The target is a PD-(D/E)XK endonuclease-like domain-containing protein from Bacillales: MSTKVYSHSRLTTYEACMRMGFHKYVEGRPDPSGLPAIVGKIFHAAFNKVISDGHSPDDAVFASIYEQGGLPEGVRASDLIRMTEFTFRRVSAIQGEFADITSEVHLQLEVAPGIIVQAYLDLIIEDPANDEVLISDLKTSWAPFEAHTTKQLPLYGLLFKEMRGGFVPSSFRGMLIFSRHSNADSEIEFTEELLEETRQWVVELVGRIEAAGTDINNFPMTEDRRKCENCPFTTLCASGYVQGLPGDGVPKDDAEAVLIGQFILFQELALKRMKEGLKAHVKNTQKPIDLPMGQWDFKQSEPSPKIPVEVLRQFAEDHELNVDDVITADNKKVKEWIESDVTGFLKSQATYTSPRSTFSFTDRKEEKSDVSVFV

The starting design is a 66-residue minibinder: KKREEIEKVYEIMHADMKEAFEEELEKIKDLMSEEDYEKYKKYQEDKIDNTMKNSFERVLAEQEKK

Backbone model:
């Protein structure tokens, strides 16, 4: 076996789902960049042009889009410009008079015996006179998150420490800078304890990966459906959940009920993914998909009439009709009025329907825990 | 060649920036006087046009040096 070089993304892929890691890295199946990754690439290239070459954000984004081959569908050029400008202003405020900035720093180092990790660090901001180092990662995600919820920055801190022969700066921190949000930046201190926890996380996870070898059966599928929502291999897992299912679909005990429940969740996700794929294909080819029993195609809905309420009221009055036949209360607004009514009159007039029981799956809330490092 | 590719990016970006601005105009139309609205609209449209023209010319000039 050749020595494998790990990255944050490779490690987190396996951590999220061992089977996903198997498909991507053992089988080498294609995982083409999705739209978020392409947006990130355009942004990072633009930001680097601003910080390294002194381009305006407008020019940098223009050039970056040209280099990417065009502006992807659903992406606003004005958003990319604003993101670049805001991020540059934030970094400039952090840098101060005496700090050095380096960008796009590639590190590849042995962090434990036989374990090599690489990363591209977006920014390293250094003040050598005060022995201060800030490692920043520039995020293009829509939803901000706290730095302590991932191992990304701690892993970069570990690599930087190893690059310096194990010496930790007097002030050693990481920061997530969210290009889409002006006040969502999140900082983390790289304590010796955190960096050692991160090293052990790498060691334990790599140990599991290498012990699993090349046999798909040693790479279990995740039990957390949320990990599958953006997985590029969900359709490959659909057949993997059929083992042990009752033929009539009726569980005889709790163990079979668990298998059926998991099967339903993954099949629904796989079917949703395939339907979106067919939709995109029909949109691109402008041709329906013909089957013997019918076709997959876009169906145009019949336009609905829209008539102002005041016109309907006058017409009903003029023609001795009941306007209530065409007007109904908006339950959302009614609830708002009840809440605002300090007299309680509306609530006293309300009749409530019996609560309906619906059978559904509810995602479990995530817990903050060091256990995630070891599972 | 390169000019045609860069012109294509210019056209796409310029149209996208105008479209995004039209969406902004729809949100603020009722929040200001008609006079202030028209002044704001003209100012911003002129700014978009000038910015894109200048960016096109600078990017083209830089690419032609290569």
């Amino acid at each position: 076996m050749s020595t494998k070089v790990y990255s944050h993304s490779r490690l987190t892929t396996y951590e999220a789902c061992m089977r996903m890691g198997f498909h991507k890295y053992v089988e080498g199946r294609p995982d083409p960049s999705g739209l978020p990754a392409i947006v990130g690439k355009i942004f990072h290239a633009a930001f680097n042009k601003v910080i390294s070459d002194g381009h305006s954000p407008d020019d940098a984004v223009f050039a970056s889009i040209y280099e990417q081959g065009g502006l992807p569908e659903g992406v606003r050029a004005s958003d990319l410009i604003r993101m670049t400008e805001f991020t540059f202003r934030r970094v400039s405020a952090i840098q101060g008079e005496f700090a050095d900035i380096t960008s796009e720093v590639h590190l590849q180092l042995e962090v434990a015996p036989g374990i090599i990790v690489q990363a591209y660090l977006d920014l390293i901001i250094e003040d050598p006179a005060n022995d201060e180092v800030l490692i920043s990662d520039l995020k293009t995600s829509w939803a901000p998150f706290e730095a302590h919820t991932t191992k990304q920055l701690p892993l970069y801190g570990l690599l930087f420490k190893e690059m310096r022969g194990g010496f930790v700066p007097s002030s050693f921190r990481g920061m997530l800078i969210f290009s889409r949000h002006s006040n969502a930046d999140s900082e983390i201190e790289f304590t010796e304890e955190l960096l050692e926890e991160t090293r052990q996380w790498v060691v334990e996870l790599v140990g599991r990966i290498e012990a699993a070898g090349t046999d798909i059966n040693n790479f279990p599928m995740t039990e957390d459906r949320r990990k599958c929502e953006n997985c590029p291999f969900t359709t490959l897992c659909a057949s993997g959940y059929v083992q042990g299912l009752p033929g009539d679909g009726v569980p005889k005990d709790d163990a079979e009920a668990v298998l059926i429940g998991q099967f339903i969740l993954f099949q629904e996700l796989a079917l949703k993914r395939m339907k979106e794929g067919l939709k995109a294909h029909v949109k691109n080819t402008q041709k329906p998909i013909d089957l013997p029993m019918g076709q997959w195609d876009f169906k145009q809905s019949e336009p609905s009439p829209k008539i102002p309420v005041e016109v309907l009221r006058q017409f009903a009055e003029d023609h001795e009709l009941n306007v209530d036949d065409v007007i109904t209360a908006d339950n959302k607004k009614v609830k708002e009025w009840i809440e605002s009514d300090v007299t309680g009159f509306l609530k006293s007039q309300a009749t409530y329907t019996s609560p309906r029981s619906t059978f559904s799956f509810t995602d479990r809330k995530e817990e903050k825990s060091d256990v995630s490092v070891f599972v | 060649k390169k000019r045609e590719e860069i012109e294509k990016v210019y056209e796409i970006m310029h149209a996208d920036m105008k479209e995004a601005f039209e969406e902004e105009l729809e949100k603020i139309k009722d929040l200001m006087s008609e006079e202030d609205y028209e002044k704001y609209k003209k100012y911003q449209e002129d700014k978009i046009d000038n910015t894109m023209k200048n960016s096109f010319e600078r990017v083209l000039a830089e690419q032609e040096k290569k």

The target's site is mostly helical. Phe62, Ile65 and Tyr66 form its hydrophobic center, flanked by acidic Asp58 and Asp59 and by a loop carrying Leu71 and Arg76, which leads into Ala77, Ser78 and Ile81. The binder's first helix covers the center and the loop, and its second covers the center and the acidic edge. All structures and binding effects here are computed predictions, however reasonable they look, and none has been measured.

What happens with Asp16Glu/Glu23Ala/Phe56Gln/Glu62Ala in the binder? Asp16 and Glu23 form salt bridges with target Arg76, and Asp16 also hydrogen-bonds to the backbone of target Ala77. Phe56 rests on target Phe62, while Glu62 grazes target His55.

This trial scores far below the starting design, which remains the incumbent, the best so far. The variant cannot be placed reliably on the target. Removing a charge partner for Arg76 and hydrophobic cover for Phe62 may both contribute.

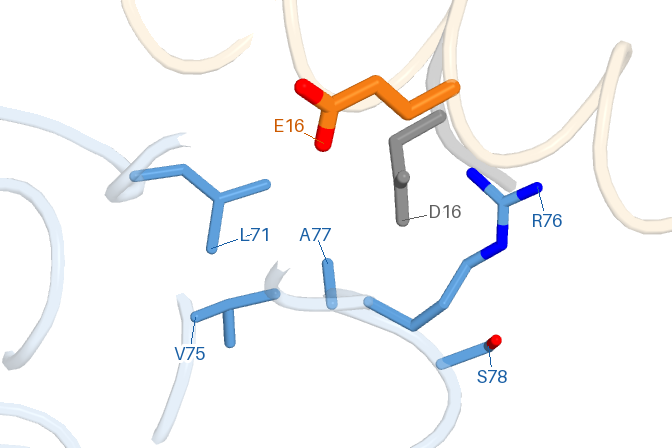
Asp16Glu is overlaid on the starting pose near target Leu71, Arg76 and Ala77, with the old side chain gray, the new one orange and target residues blue. Each close-up shows one of several predicted models, with close polar atoms joined by dashes; the text counts only contacts that most of the models share.

How does Ile12Glu/Met13Ile/Thr51Ser/Gln63Glu fare? On the first helix, Ile12 touches target Leu71, and Met13 touches target Phe62, Ile65 and Ala77. On the second, Thr51 meets target Asp58 and Gln63 meets target Tyr66.

The set is predicted to improve binding and becomes the incumbent. Glu12 hydrogen-bonds to the backbone of target Leu71, and Ser51 to target Asp58. Ile13 keeps target Phe62 and Ile65, Glu63 stays on target Tyr66, and binder Met17 gains packing while Ile6 and Val9 lose some. The new hydrogen bonds are a plausible reason, though no substitution is isolated.

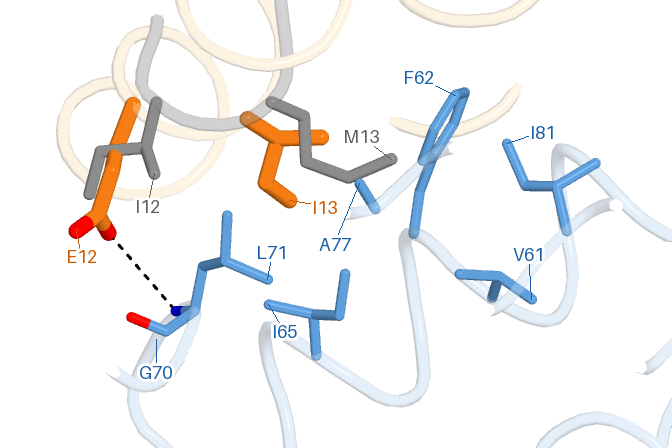
Met13Ile and Ile12Glu are shown with target Phe62, Ile65, Leu71 and Ala77.

What follows from Asp16Ser/Met17Leu/Lys65Ala? Asp16 touches target Leu71, pairs with Arg76 and bonds to the Ala77 backbone. Met17 lies against target Phe62, Ala77, Ser78 and Ile81. Lys65 has no lasting contact.

The variant scores above the incumbent and replaces it. Ser16 keeps the backbone hydrogen bond, and Leu17 keeps its predecessor's partners except target Ile81. Binder positions 16 and 19 both lose their salt bridges to target Arg76. This suggests that a short hydrogen-bonding side chain matters more than charge at 16, although Leu17 and Ala65 could also help by favoring a helix.

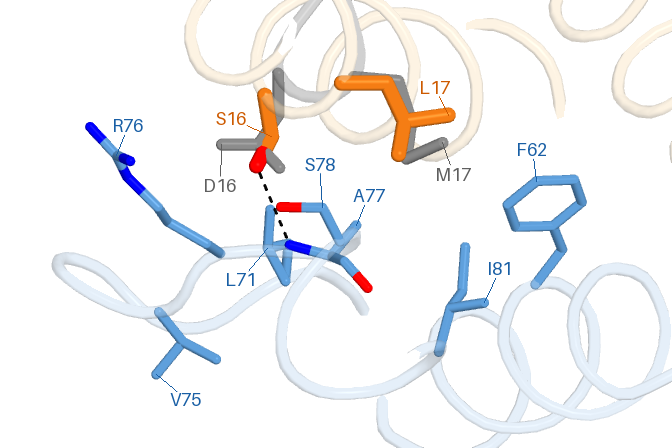
Met17Leu and Asp16Ser appear beside target Phe62, Arg76, Ala77 and Ser78.

Where does Val9Ser/Leu17Tyr/Ala20Phe land? Val9 sits against target Ile65, Tyr66 and Gly70, and Leu17 against target Phe62, Ala77 and Ser78. Ala20 only brushes target Arg76 and Ser78.

It lands far below the incumbent, with no dependable bound arrangement. Serine probably weakens a hydrophobic contact, and the aromatic rings may crowd the surface around target Ser78.

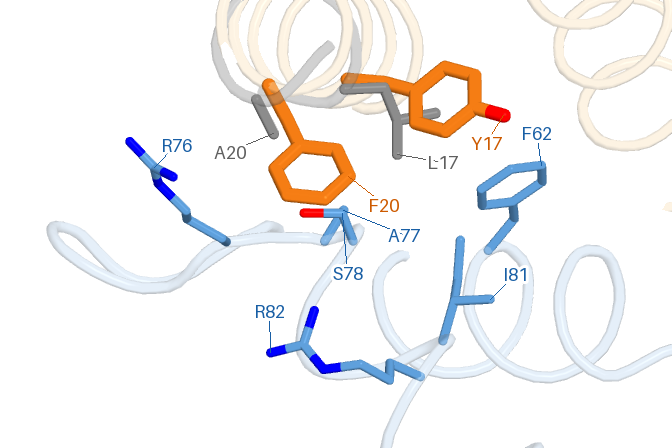
Leu17Tyr and Ala20Phe are overlaid on the incumbent's pose near target Phe62, Arg76, Ser78 and Ile81.

What about Val9Phe/Leu17Met/Arg58Lys? Val9 and Leu17 have the contacts just described, and Arg58, on the second helix, forms a salt bridge with target Asp59.

These substitutions are predicted to impair binding severely, and no clear pose emerges. Methionine was accommodated at 17 earlier and lysine preserves the charge, so suspicion falls on Phe9, which may be too large for valine's place.

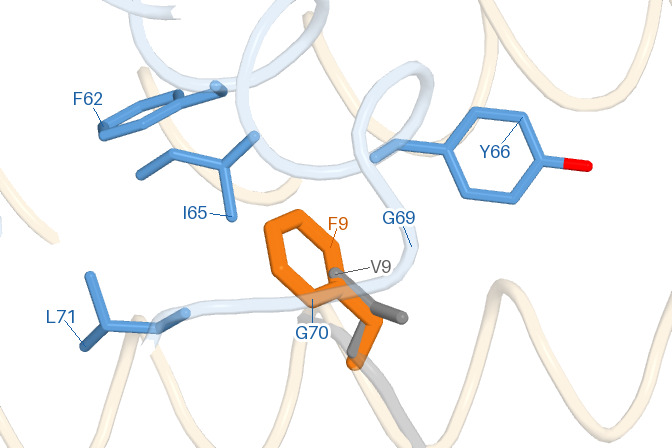
Val9Phe is overlaid on the incumbent's pose among target Phe62, Ile65, Tyr66 and Gly70.

How does Tyr10Phe/Leu17Phe/Glu19Arg compare? Tyr10 and Leu17 both lean on target Phe62, while Glu19 now scarcely reaches target Arg76.

It scores far below the incumbent and has no trustworthy placement. An aromatic ring at 17 again accompanies a large drop, hinting at limited room, but Arg19 could also be repelled by target Arg76.

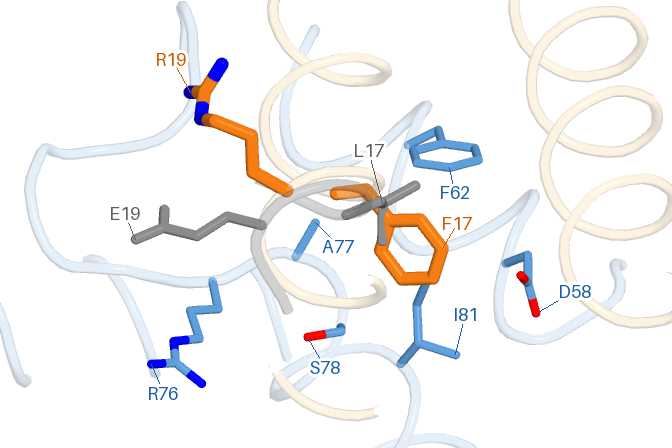
Leu17Phe and Glu19Arg are shown with target Phe62, Arg76, Ala77 and Ile81.

What does Tyr10Lys/Ala20Asp/Phe21Leu do? Tyr10 contacts target Phe62, Ala20 lies at the fringe of target Arg76 and Ser78, and Phe21 has no consistent target partner.

It is predicted to improve binding, and all three substitutions enter the incumbent. Asp20 makes a salt bridge with target Arg76 and a hydrogen bond with target Ser78. Lys10 still touches target Phe62, presumably through its hydrocarbon stem. Binder Ile6 and Val9 regain that ring as Leu17 leaves it. The polar contacts of Asp20 are the likeliest explanation, though it is not tested alone.

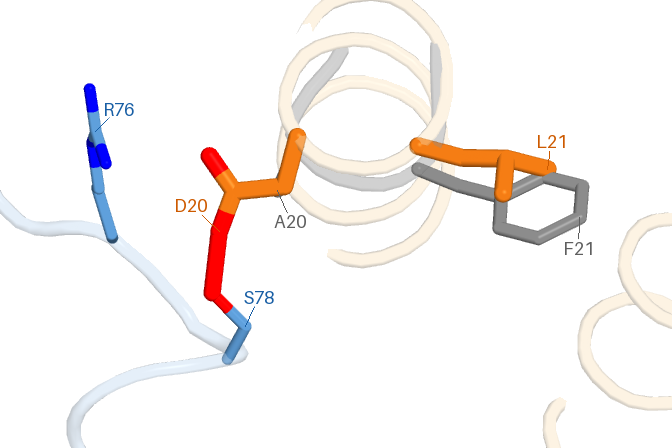
Ala20Asp and Phe21Leu appear with target Arg76 and Ser78.

What comes of Val9Ser/Ile13Phe/Asp20Ser/Phe56Asn? Val9 and Ile13 share target Phe62 and Ile65, Asp20 holds target Arg76 and Ser78, and Phe56 just skims target Phe62.

The trial scores far below the incumbent, and its binding geometry is unresolved. Ser20 cannot form a salt bridge and Ser9 offers little hydrophobic surface, so several losses may add up.

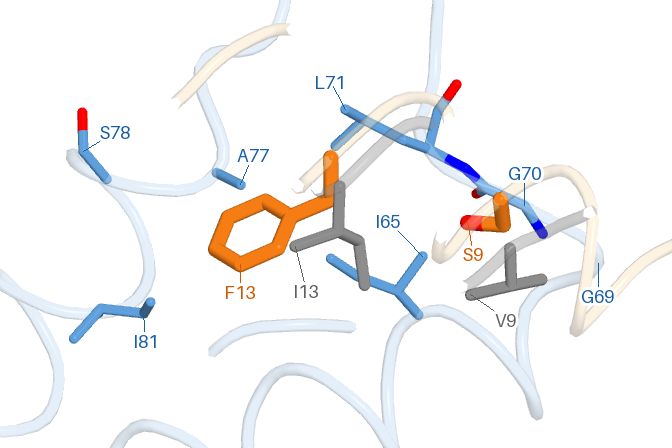
Val9Ser and Ile13Phe are overlaid on the incumbent's pose near target Ile65, Leu71, Ala77 and Ile81.

On the second helix, what is the effect of Met52Val/Ser55Leu/Val59Met? All three original residues touch target Phe62. Ser55 also hydrogen-bonds to target Asp59, and Val59 reaches target Ala63 and Tyr66.

The combination is predicted to impair binding greatly. There is no reliable complex to inspect, but leucine's side chain cannot supply serine's hydrogen bond, and the size changes may disturb the fit around Phe62.

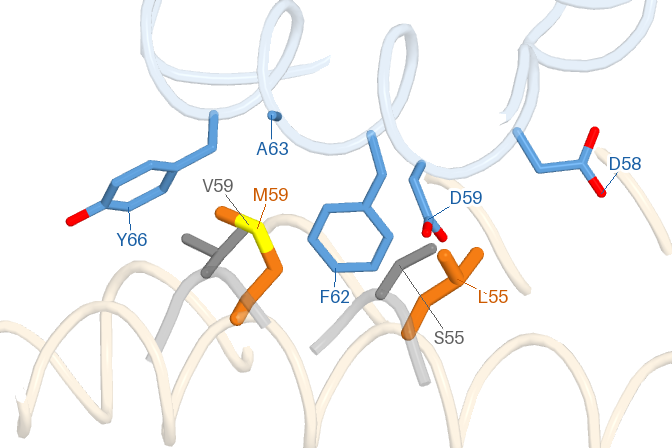
Val59Met and Ser55Leu are shown with target Asp59, Phe62, Ala63 and Tyr66.

And Ser51Asn/Met52Trp/Ser55Ile? Ser51 and Ser55 hydrogen-bond to target Asp58 and Asp59 respectively, and Met52 rests on target Phe62.

This scores far below the incumbent. Asn51 keeps its hydrogen bond and Trp52 extends to target Ile81, but Ile55 presses against both target aspartates without bonding to them. Binder Val59 also loses target Ala63 and Tyr66. Covering carboxylates with a nonpolar group may cost more than the added contacts return.

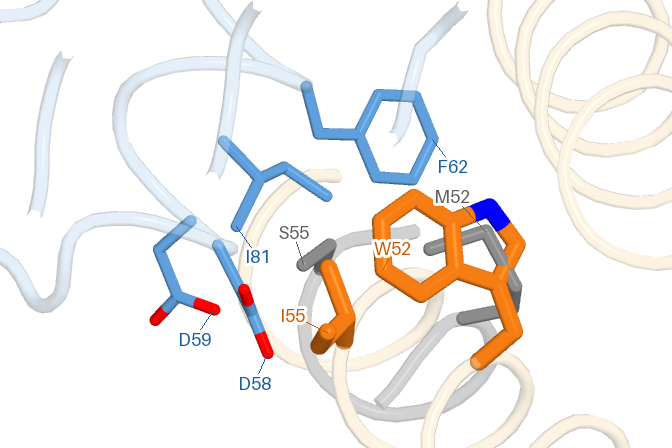
Ser55Ile and Met52Trp appear beside target Asp58, Asp59, Phe62 and Ile81.

How does the design respond to Lys2Leu/Ile6Val/Ser55Asn? Lys2 grazes target Tyr66, Ile6 lies on target Phe62 and Tyr66, and Ser55 bonds to target Asp59.

The set is predicted to impair binding sharply. Leu2 and Val6 keep the same partners, but Asn55, although polar, touches target Asp59 without a hydrogen bond, and binder Val9 loses target Phe62. Every replacement of Ser55 comes with a large drop, which suggests that its small hydroxyl matters, though other substitutions always accompany it.

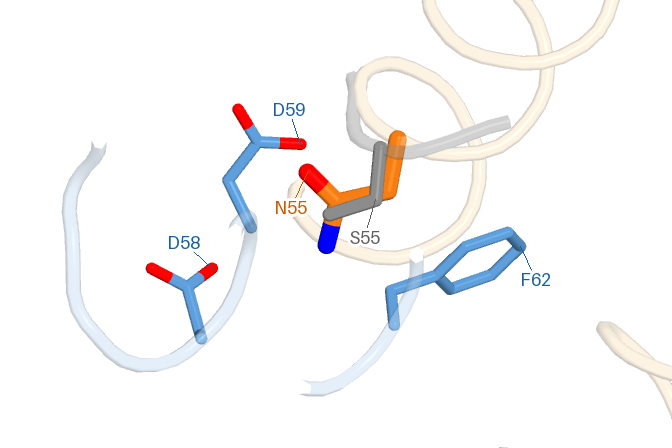
Ser55Asn is shown with target Asp58, Asp59 and Phe62.

What results from Glu12Arg/Ile13Phe/Arg58Gly? Glu12 bonds to the backbone of target Leu71, and Ile13 touches target Phe62 and Ile65. Arg58 lies against target His55 and pairs with target Asp59.

The variant scores below the incumbent. Phe13 gains target Val61, Ala77 and Ile81, but Arg12 loses the hydrogen bond and Gly58 makes no stable contact. The polar losses, perhaps with glycine loosening the helix, seem to outweigh any benefit from broader packing.

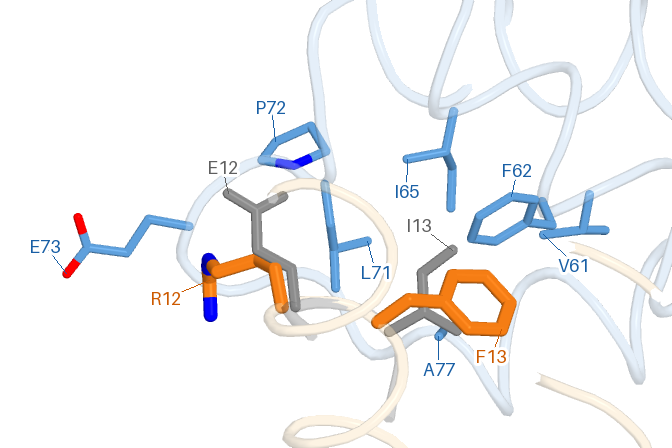
Ile13Phe and Glu12Arg appear with target Val61, Phe62, Ile65, Leu71 and Glu73.

Where does Ser51Asn/Arg58Lys/Val59Met stand? Ser51 bonds to target Asp58, Arg58 engages target His55 and Asp59, and Val59 touches target Phe62, Ala63 and Tyr66.

It is predicted to impair binding, so the incumbent stays. The hydrogen bond, the salt bridge and the packing at 59 all survive, although Lys58 no longer lies against target His55 and Asp59. The contacts do not clearly explain the drop.

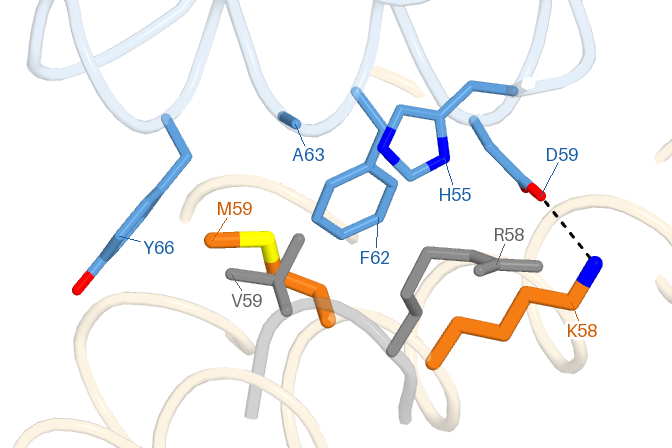
Val59Met and Arg58Lys are shown with target His55, Asp59, Phe62, Ala63 and Tyr66.

The best design combines Ile12Glu/Met13Ile/Thr51Ser/Gln63Glu, Asp16Ser/Met17Leu/Lys65Ala and Tyr10Lys/Ala20Asp/Phe21Leu. It scores far above the start and has a confidently predicted interface. Its sequence is: KKREEIEKVKEEIHASLKEDLEEELEKIKDLMSEEDYEKYKKYQEDKIDNSMKNSFERVLAEEEAK

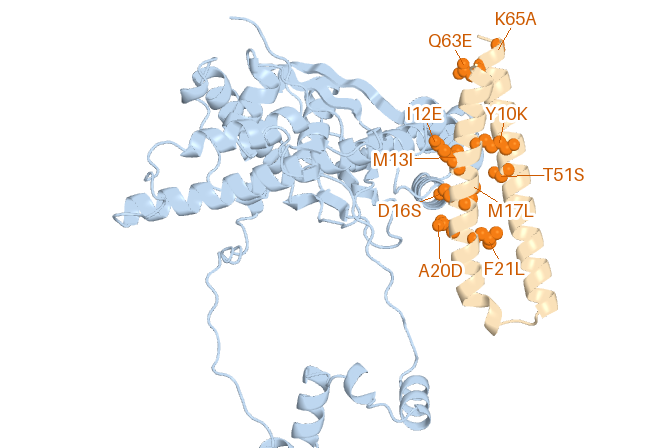
The whole final complex shows the target in pale blue and the binder in pale orange, with side chains that differ from the start as orange spheres.

Against this target, the predictions favor moderately sized aliphatic side chains over the hydrophobic center. Binder Ile6, Val9, Ile13, Met52 and Val59 cover the patch formed by target Phe62, Ile65 and Tyr66, while Leu17 sits on target Ala77 and Ser78.

Around that center they favor well-placed polar groups. Binder Glu12 and Ser16 bond to the target's backbone, and acidic Asp20 and Glu23 pair with target Arg76. At the acidic edge, small hydroxyls at binder 51 and especially 55 meet target Asp58 and Asp59, supported by binder Arg58.

Since the substitutions come in groups, the cautions are inferences: avoid aromatic rings at binder position 17, polar or bulky residues at 9, anything larger than serine at 55, and giving up polar contacts at the rim merely for more packing.